# Shaping a nanobody against the antitoxin HicB

The target was HicB from Rothia, the antitoxin of a bacterial toxin–antitoxin pair. Its binding site combined an N-terminal strand, whose backbone offered hydrogen bonds, with a hydrophobic patch bordered by acidic side chains.

Target sequence, possibly a single domain: MKTDLNVLARPWAGGWELIIDEDNATQVRSLTSARQQVIDYMGTLYPDIDFSTIRVHLIYEKVSEELESARRDLKLAQQKEEEAAAKIREVVRQLRQDGLSLGETAAILEVSKARVQQLQAA

Starting nanobody: EVQLVESGGRLVRTGGSLRLSCAASGYTFSIYAMGWFRQAPGKEREVVAAIDWNGGSTWYADSVKGRFTISRDNAKNTVYLQMNSLKPEDTAVYYCARLLFFSESGIGDEVANYWGQGTQVTVSS

Structure prediction before any mutation:
Amino acid sequence: MKTDLNVLARPWAGGWELIIDEDNATQVRSLTSARQQVIDYMGTLYPDIDFSTIRVHLIYEKVSEELESARRDLKLAQQKEEEAAAKIREVVRQLRQDGLSLGETAAILEVSKARVQQLQAA
Amino acid sequence: EVQLVESGGRLVRTGGSLRLSCAASGYTFSIYAMGWFRQAPGKEREVVAAIDWNGGSTWYADSVKGRFTISRDNAKNTVYLQMNSLKPEDTAVYYCARLLFFSESGIGDEVANYWGQGTQVTVSS
Repeated sequence: MKTDLNVLARPWAGGWELIIDEDNATQVRSLTSARQQVIDYMGTLYPDIDFSTIRVHLIYEKVSEELESARRDLKLAQQKEEEAAAKIREVVRQLRQDGLSLGETAAILEVSKARVQQLQAA
Repeated sequence: EVQLVESGGRLVRTGGSLRLSCAASGYTFSIYAMGWFRQAPGKEREVVAAIDWNGGSTWYADSVKGRFTISRDNAKNTVYLQMNSLKPEDTAVYYCARLLFFSESGIGDEVANYWGQGTQVTVSS
């Protein structure tokens, strides 16, 4: 089960303000404590929900646009990689159905026999 | 101030399709999850679909899986609900909502902190 929460982090004199929304904020002295502080705060708001596995995304406004752009690029790259892997798995399946050995399949794909076995198992 | 404005609701025939839009303003749209809810006459409001802040994860009620698709365009501050294979049971006022957080296990209206005015969808026999 995944639960994701974005939290704005703003510095102040005694540490960091952690803003969840207009009505919900908490604070820490160090951002290294932020995840646990958010878990504790959210557990107070929603005591019947287990937040122990929450993914807290800290947003520091001074770099948010560049970081978000980089994250979008990484996600797109991952999607492209997953699409290519699916296409390669389909090619492996077809070559094996046509009777090519692991070795012959590996030669066509320009990968190791071990890699062909991995692609078949996926 | 936070504003959510739904549009696109209308009368459609059974089996038809419809796309709802929700325009958001007054806040940083791209950091919040969004949801579509609906309320049929005489029934409690129920969650229909939800989408995480970056569009990476979605959730659907069992009654709409395979027929409805939630999506978002963070550049346009808009969330959409594409509704296909509509049934009379889909007749309701549909609401767009901003969610405090997203969960793949489902959500209720208790995590929605801002709501649109609603748009009526009517599916005729």

Residues are numbered sequentially along each chain, without an antibody numbering scheme. The nanobody's third binding loop, CDR3, supplied most of the starting interface, supported by CDR1 and CDR2. Each variant was built from and compared with the running best, initially this starting design. All structures and binding changes described here were computed, not measured.

## 1. Glu110Arg

Binder Glu110, in CDR3, rested against target Tyr46 and hydrogen-bonded to it through its own backbone. The replacement was predicted to boost binding and became the running best. Arg110 preserved those contacts, reached target Ile49 and formed a salt bridge with Asp48. A long, positive side chain probably suited this acidic loop better than a negative one.

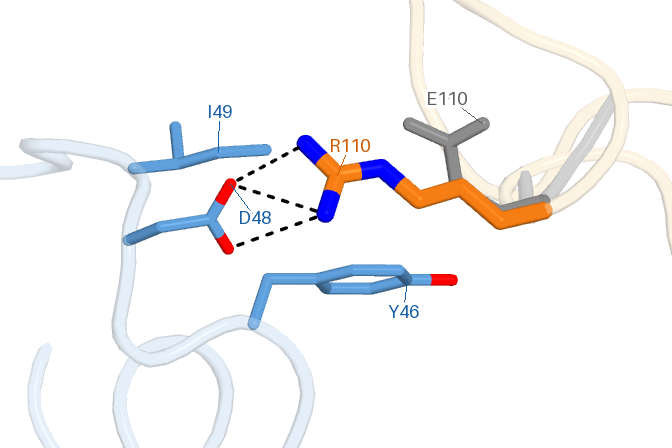
Glu110Arg is shown with the old side chain in gray, the new in orange, and target Tyr46, Asp48 and Ile49 in blue. Throughout, dashed lines are the polar contacts of just the one model drawn; the text follows the consensus of the predictions, so the two can differ.

## 2. Glu104Tyr

Binder Glu104, in CDR3, lay against target Lys2, their backbones hydrogen-bonded. Predicted affinity was essentially unchanged, and the replacement was not kept. Tyr104 only grazed Lys2, while binder Arg110 lost its bond to target Tyr46 and contact with Ile49. These losses did not explain the neutral result.

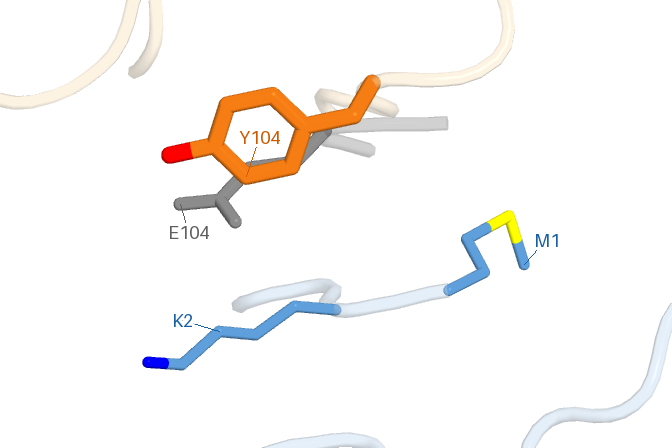
Glu104Tyr is shown beside target Met1 and Lys2.

## 3. Phe102Ser + Ser103Asp + Tyr114Trp

In CDR3, Phe102 paired its backbone with that of target Asp4, Ser103 brushed Lys2 and Thr3, and Tyr114 touched Glu22. The variant came out behind in the prediction and was dropped. Ser102 and Asp103 made only glancing contacts, and Trp114 made none consistently. Loss of the backbone pairing was a plausible cause, although no replacement was isolated.

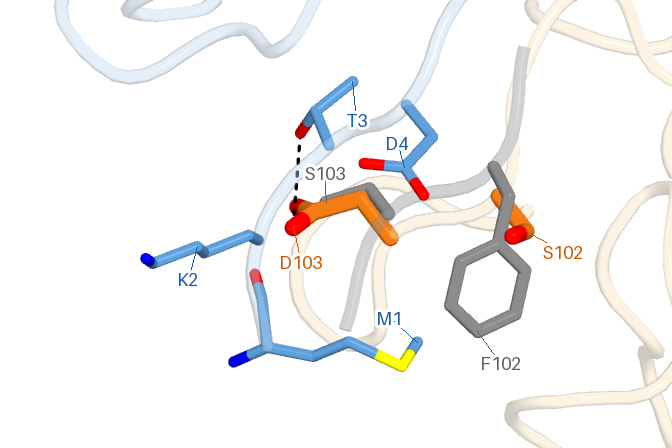
Phe102Ser + Ser103Asp is shown along target Met1 through Asp4.

## 4. Trp53Ser + Phe102Leu + Asn113Asp

Trp53 in CDR2 leaned on target Asn6; in CDR3, Phe102 bonded to the Asp4 backbone and Asn113 to Asp21. Predicted affinity was far lower, and the variant was discarded. It could not be placed reliably on the target. Removing aromatic bulk and putting a negative charge near Asp21 may both have contributed.

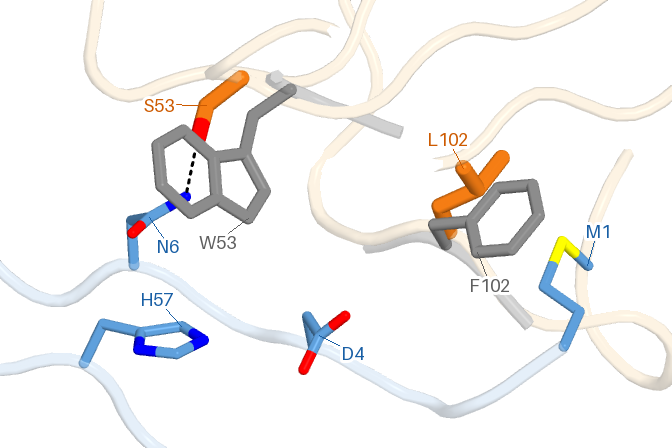
Trp53Ser + Phe102Leu is shown with target Met1, Asp4, Asn6 and His57.

## 5. Ser105Asp

Ser105 in CDR3 had no lasting contact with the target. The variant came out level in the prediction, so the running best stood. Asp105 touched target Met1, but contact with a potentially mobile chain end apparently added little.

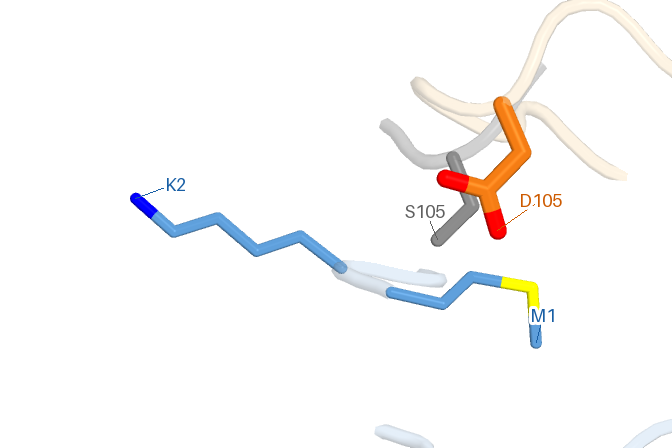
Ser105Asp is shown near target Met1 and Lys2.

## 6. Arg98Gln

Arg98, at the base of CDR3, formed a salt bridge with target Glu22. The replacement was predicted to diminish binding sharply and was rejected. No dependable bound arrangement emerged. Glutamine can hydrogen-bond but carries no charge, so this single change suggested that the charge pair anchored the interface.

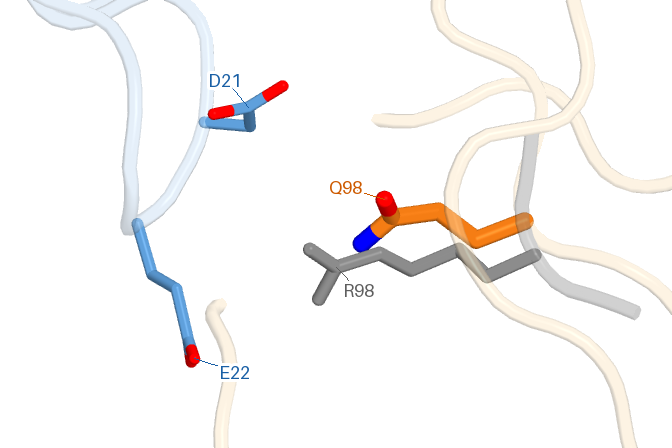
Arg98Gln is shown with target Asp21 and Glu22.

## 7. Leu100Phe + Phe101Leu + Phe102Arg

In CDR3, Leu100 and Phe101 together covered target Thr3, Ile20, Asp21, Met42, Tyr46 and Phe51, while Phe102 paired with the Asp4 backbone. The variant fell far behind in the prediction and was set aside. Its placement was uncertain. The hydrophobic patch may have required particular shapes, though the arginine at 102 could also have been responsible.

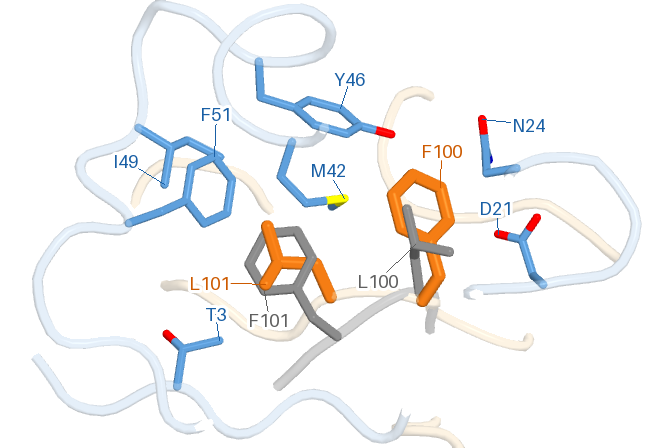
Leu100Phe + Phe101Leu is shown among target residues including Met42, Tyr46 and Phe51.

## 8. Ile31Arg + Ser103Thr + Asn113Gln

Ile31 in CDR1 touched target Asn6, Leu8 and Ile59, and its backbone bonded to Asn6. In CDR3, Ser103 skimmed target Lys2 and Thr3, and Asn113 bonded to Asp21. Predicted affinity was higher, and all three replacements were carried forward.

Arg31 added hydrogen bonds to the target backbone at Asn6, Ile19 and Ile20. Thr103 met target Met1, Gln113 retained the Asp21 bond, and binder Asp52 and Trp53 gained bonds to Asp4. Arginine's ability to reach backbone carbonyls offered a likely explanation, but its share could not be separated from the others.

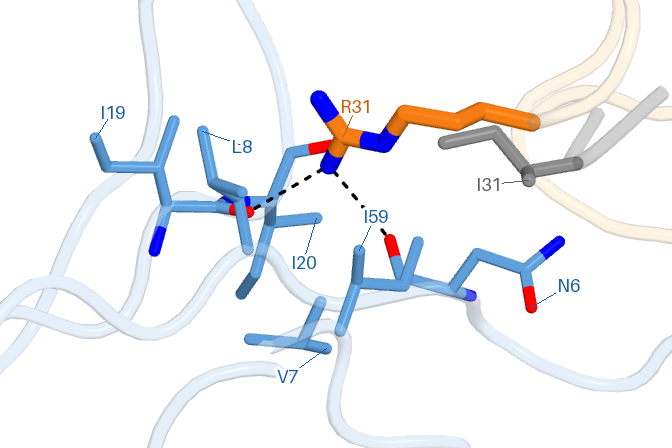
Ile31Arg is shown with target Asn6, Val7, Leu8, Ile19, Ile20 and Ile59.

## 9. Thr58Pro + Leu100Ser + Tyr114Leu

The backbone of Thr58 in CDR2 bonded to target Lys2; in CDR3, Leu100 sat against Met42 and Tyr46, and Tyr114 grazed Glu22. The combination was predicted to diminish binding greatly and was not retained. It yielded no trustworthy complex. Serine probably left the hydrophobic patch poorly covered, and proline may have distorted CDR2.

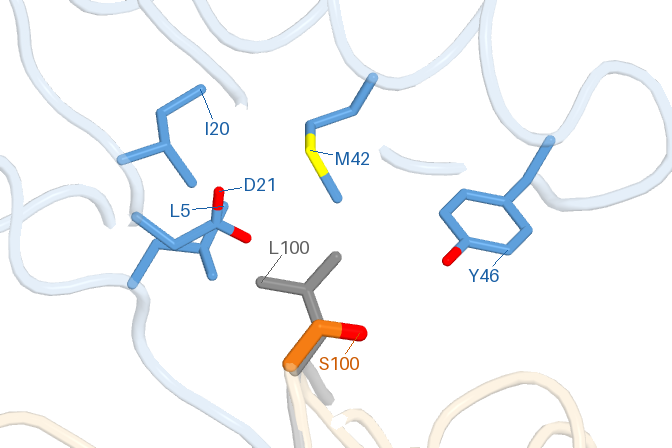
Leu100Ser, laid onto the earlier design's pose, is shown with target Leu5, Ile20, Asp21, Met42 and Tyr46.

## 10. Ser30Tyr + Phe102Leu + Glu104Asp

Ser30 in CDR1 brushed target Asn6. Binder Phe102 now paired with the backbone of target Lys2 and Thr3, while Glu104 bonded to Met1 and touched Lys2. Predicted affinity was lower, leaving the running best in place. Tyr30 remained peripheral, Leu102 kept a bond to Thr3 but lost the backbone pairing, and the shorter Asp104 no longer reached Lys2. A looser hold on the target's N-terminus was the likely cost.

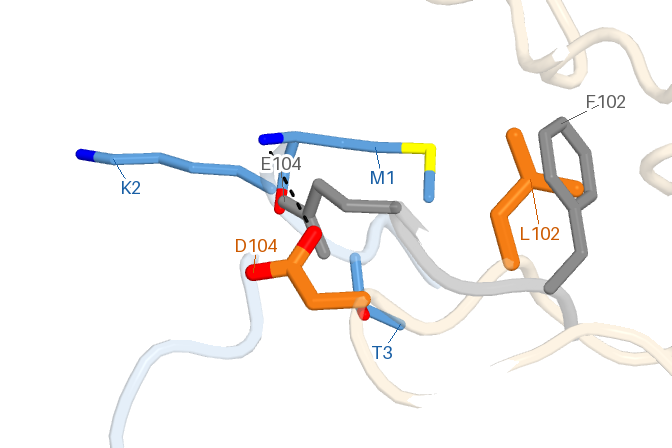
Phe102Leu + Glu104Asp is shown beside target Met1, Lys2 and Thr3.

## 11. Glu104Tyr + Ser105Glu + Val111Ala

Within CDR3, Glu104 contacted target Met1 and Lys2, Ser105 had no stable partner, and Val111 scarcely reached Tyr46. This variant came out ahead in the prediction and became the running best.

Tyr104 paired with the target backbone at Lys2, lay against Lys2 and Asp4, and hydrogen-bonded to Asp4 and Arg55. Glu105 touched Met1, while Ala111 had no steady contact. Because Glu104Tyr alone had been neutral in variant 2, any benefit from tyrosine probably depended on the accompanying or previously retained replacements.

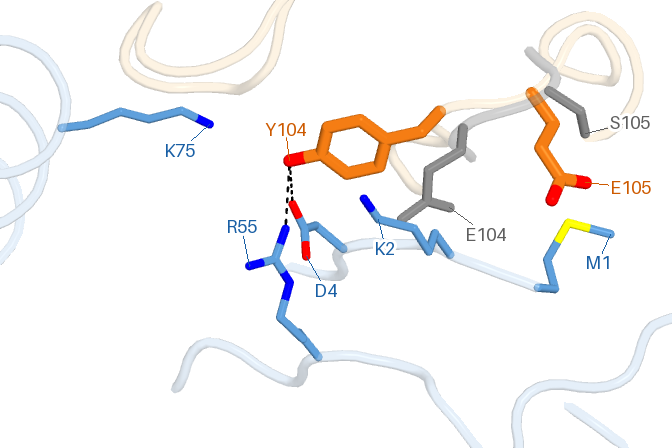
Glu104Tyr + Ser105Glu is shown with target Met1, Lys2, Asp4, Arg55 and Lys75, the old binder laid onto the new pose.

## 12. Arg31Ile + Ile107Ala + Arg110Asn

Binder Arg31 bonded to the target backbone at Asn6, Ile19 and Ile20. In CDR3, Ile107 touched target Met1, and Arg110 engaged Asp48 and Ile49. Predicted affinity was much lower, and the variant was dropped. Ile31 kept its own backbone bond to Asn6 but could make no side-chain bonds, Ala107 lost Met1, and Asn110 formed no salt bridge. Losing both arginines' polar contacts plausibly explained much of the decline.

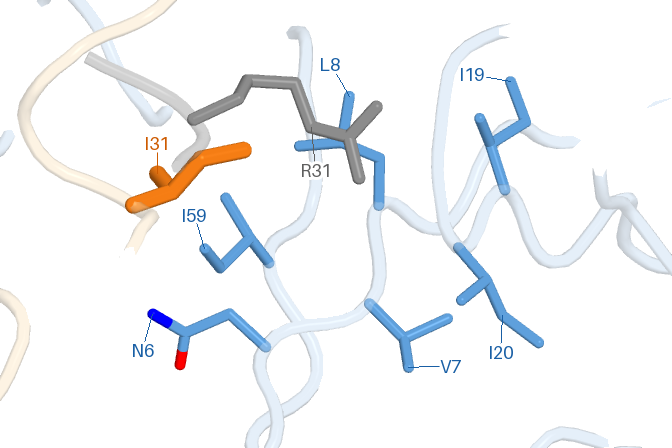
Arg31Ile is shown among target residues including Asn6, Ile19, Ile20 and Ile59.

## 13. Thr103Asn + Ile107Pro + Arg110Ile

In CDR3, Thr103 bonded to the backbone of target Lys2, Ile107 contacted Met1, and Arg110 paired with Asp48. The prediction put this variant far behind, and it was not kept. Asn103 touched Met1 instead, Pro107 had no stable contact, and Ile110 lay against Tyr46 and Ile49. Hydrophobic contact may have been a poor substitute for the salt bridge, though proline could also have bent the loop.

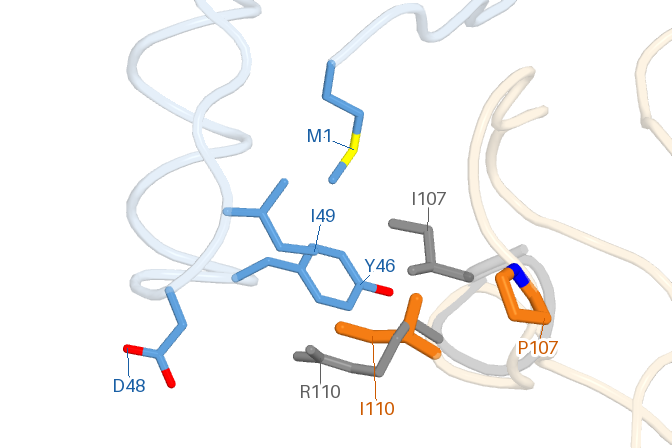
Ile107Pro + Arg110Ile is shown with target Met1, Tyr46, Asp48 and Ile49.

## 14. Tyr32Arg + Trp53Tyr + Phe101Leu

Tyr32 in CDR1 touched target Asp21. Binder Trp53 covered target Asp4 through Asn6 and His57 and bonded to Glu68, while Phe101 occupied the hydrophobic patch. The replacements were predicted to diminish binding severely and were rejected. With no reliable complex, the cause stayed uncertain, but smaller side chains at 53 and 101 may have left gaps.

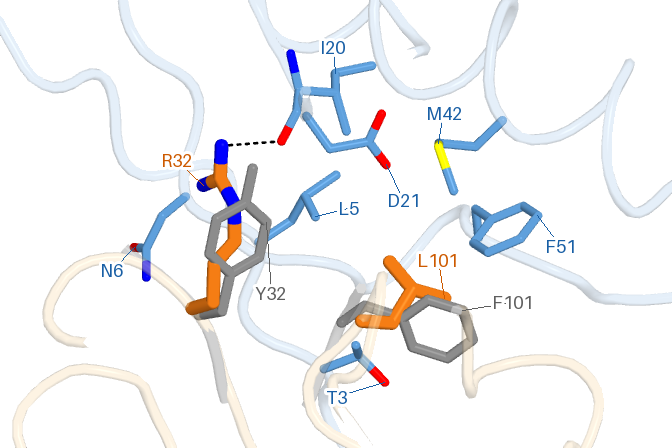
Tyr32Arg + Phe101Leu is shown among target residues including Asp21, Met42 and Phe51.

## 15. Phe102Ile

Binder Phe102 shared a backbone hydrogen bond with target Asp4. Predicted affinity was far lower, so phenylalanine stayed. Ile102 touched target Met1 and Thr3, but the bond disappeared, the nanobody shifted, and its Trp53 lost target Leu5 and His57. Although the bond involved only backbone atoms, the aromatic side chain probably held the loop in position to make it.

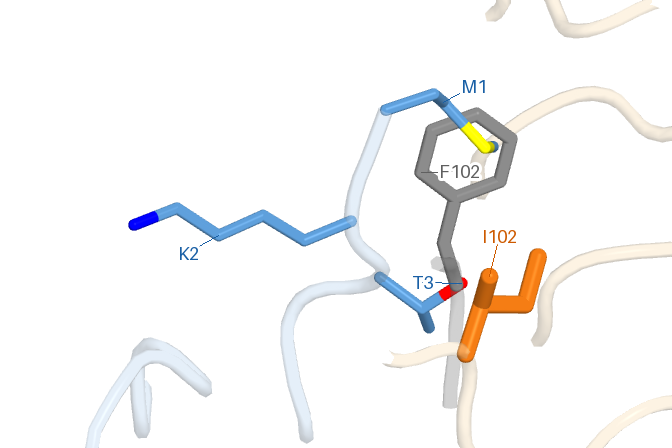
Phe102Ile is shown with target Met1, Lys2 and Thr3, the old binder laid onto the new pose.

## The final design and what the predictions favored

Variant 11 was the overall best, carrying Ile31Arg + Ser103Thr + Glu104Tyr + Ser105Glu + Glu110Arg + Val111Ala + Asn113Gln. Its predicted affinity was far higher than that of the start, and its interface was modelled with moderate confidence.

Final nanobody: EVQLVESGGRLVRTGGSLRLSCAASGYTFSRYAMGWFRQAPGKEREVVAAIDWNGGSTWYADSVKGRFTISRDNAKNTVYLQMNSLKPEDTAVYYCARLLFFTYEGIGDRAAQYWGQGTQVTVSS

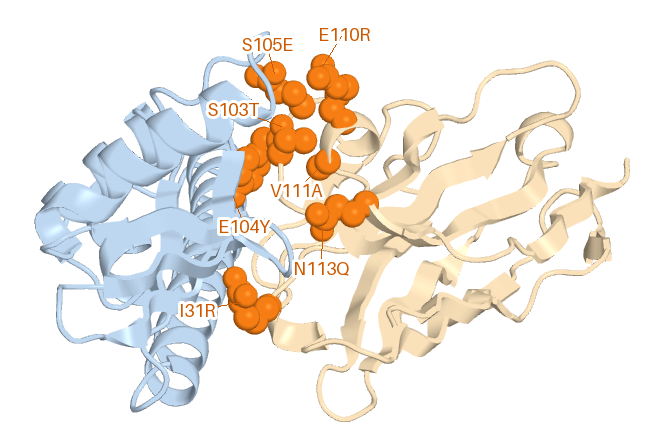
The final complex is shown with the target in pale blue, the binder in pale orange, and side chains differing from the start as orange spheres.

The predictions most clearly favored arginine at binder positions 98 and 110, facing target Glu22 and Asp48, and phenylalanine at 102, where CDR3 paired with the target strand. Evidence from combined replacements also supported Leu100 and Phe101 on the hydrophobic patch, a bulky Trp53 over the strand, and long hydrogen-bonding side chains in Arg31 and, given suitable neighbors, Tyr104. The changes to avoid were removing those positive charges, replacing Phe102, and shrinking or reshuffling the hydrophobic side chains. Proline in the binding loops was also suspect, though never tested alone.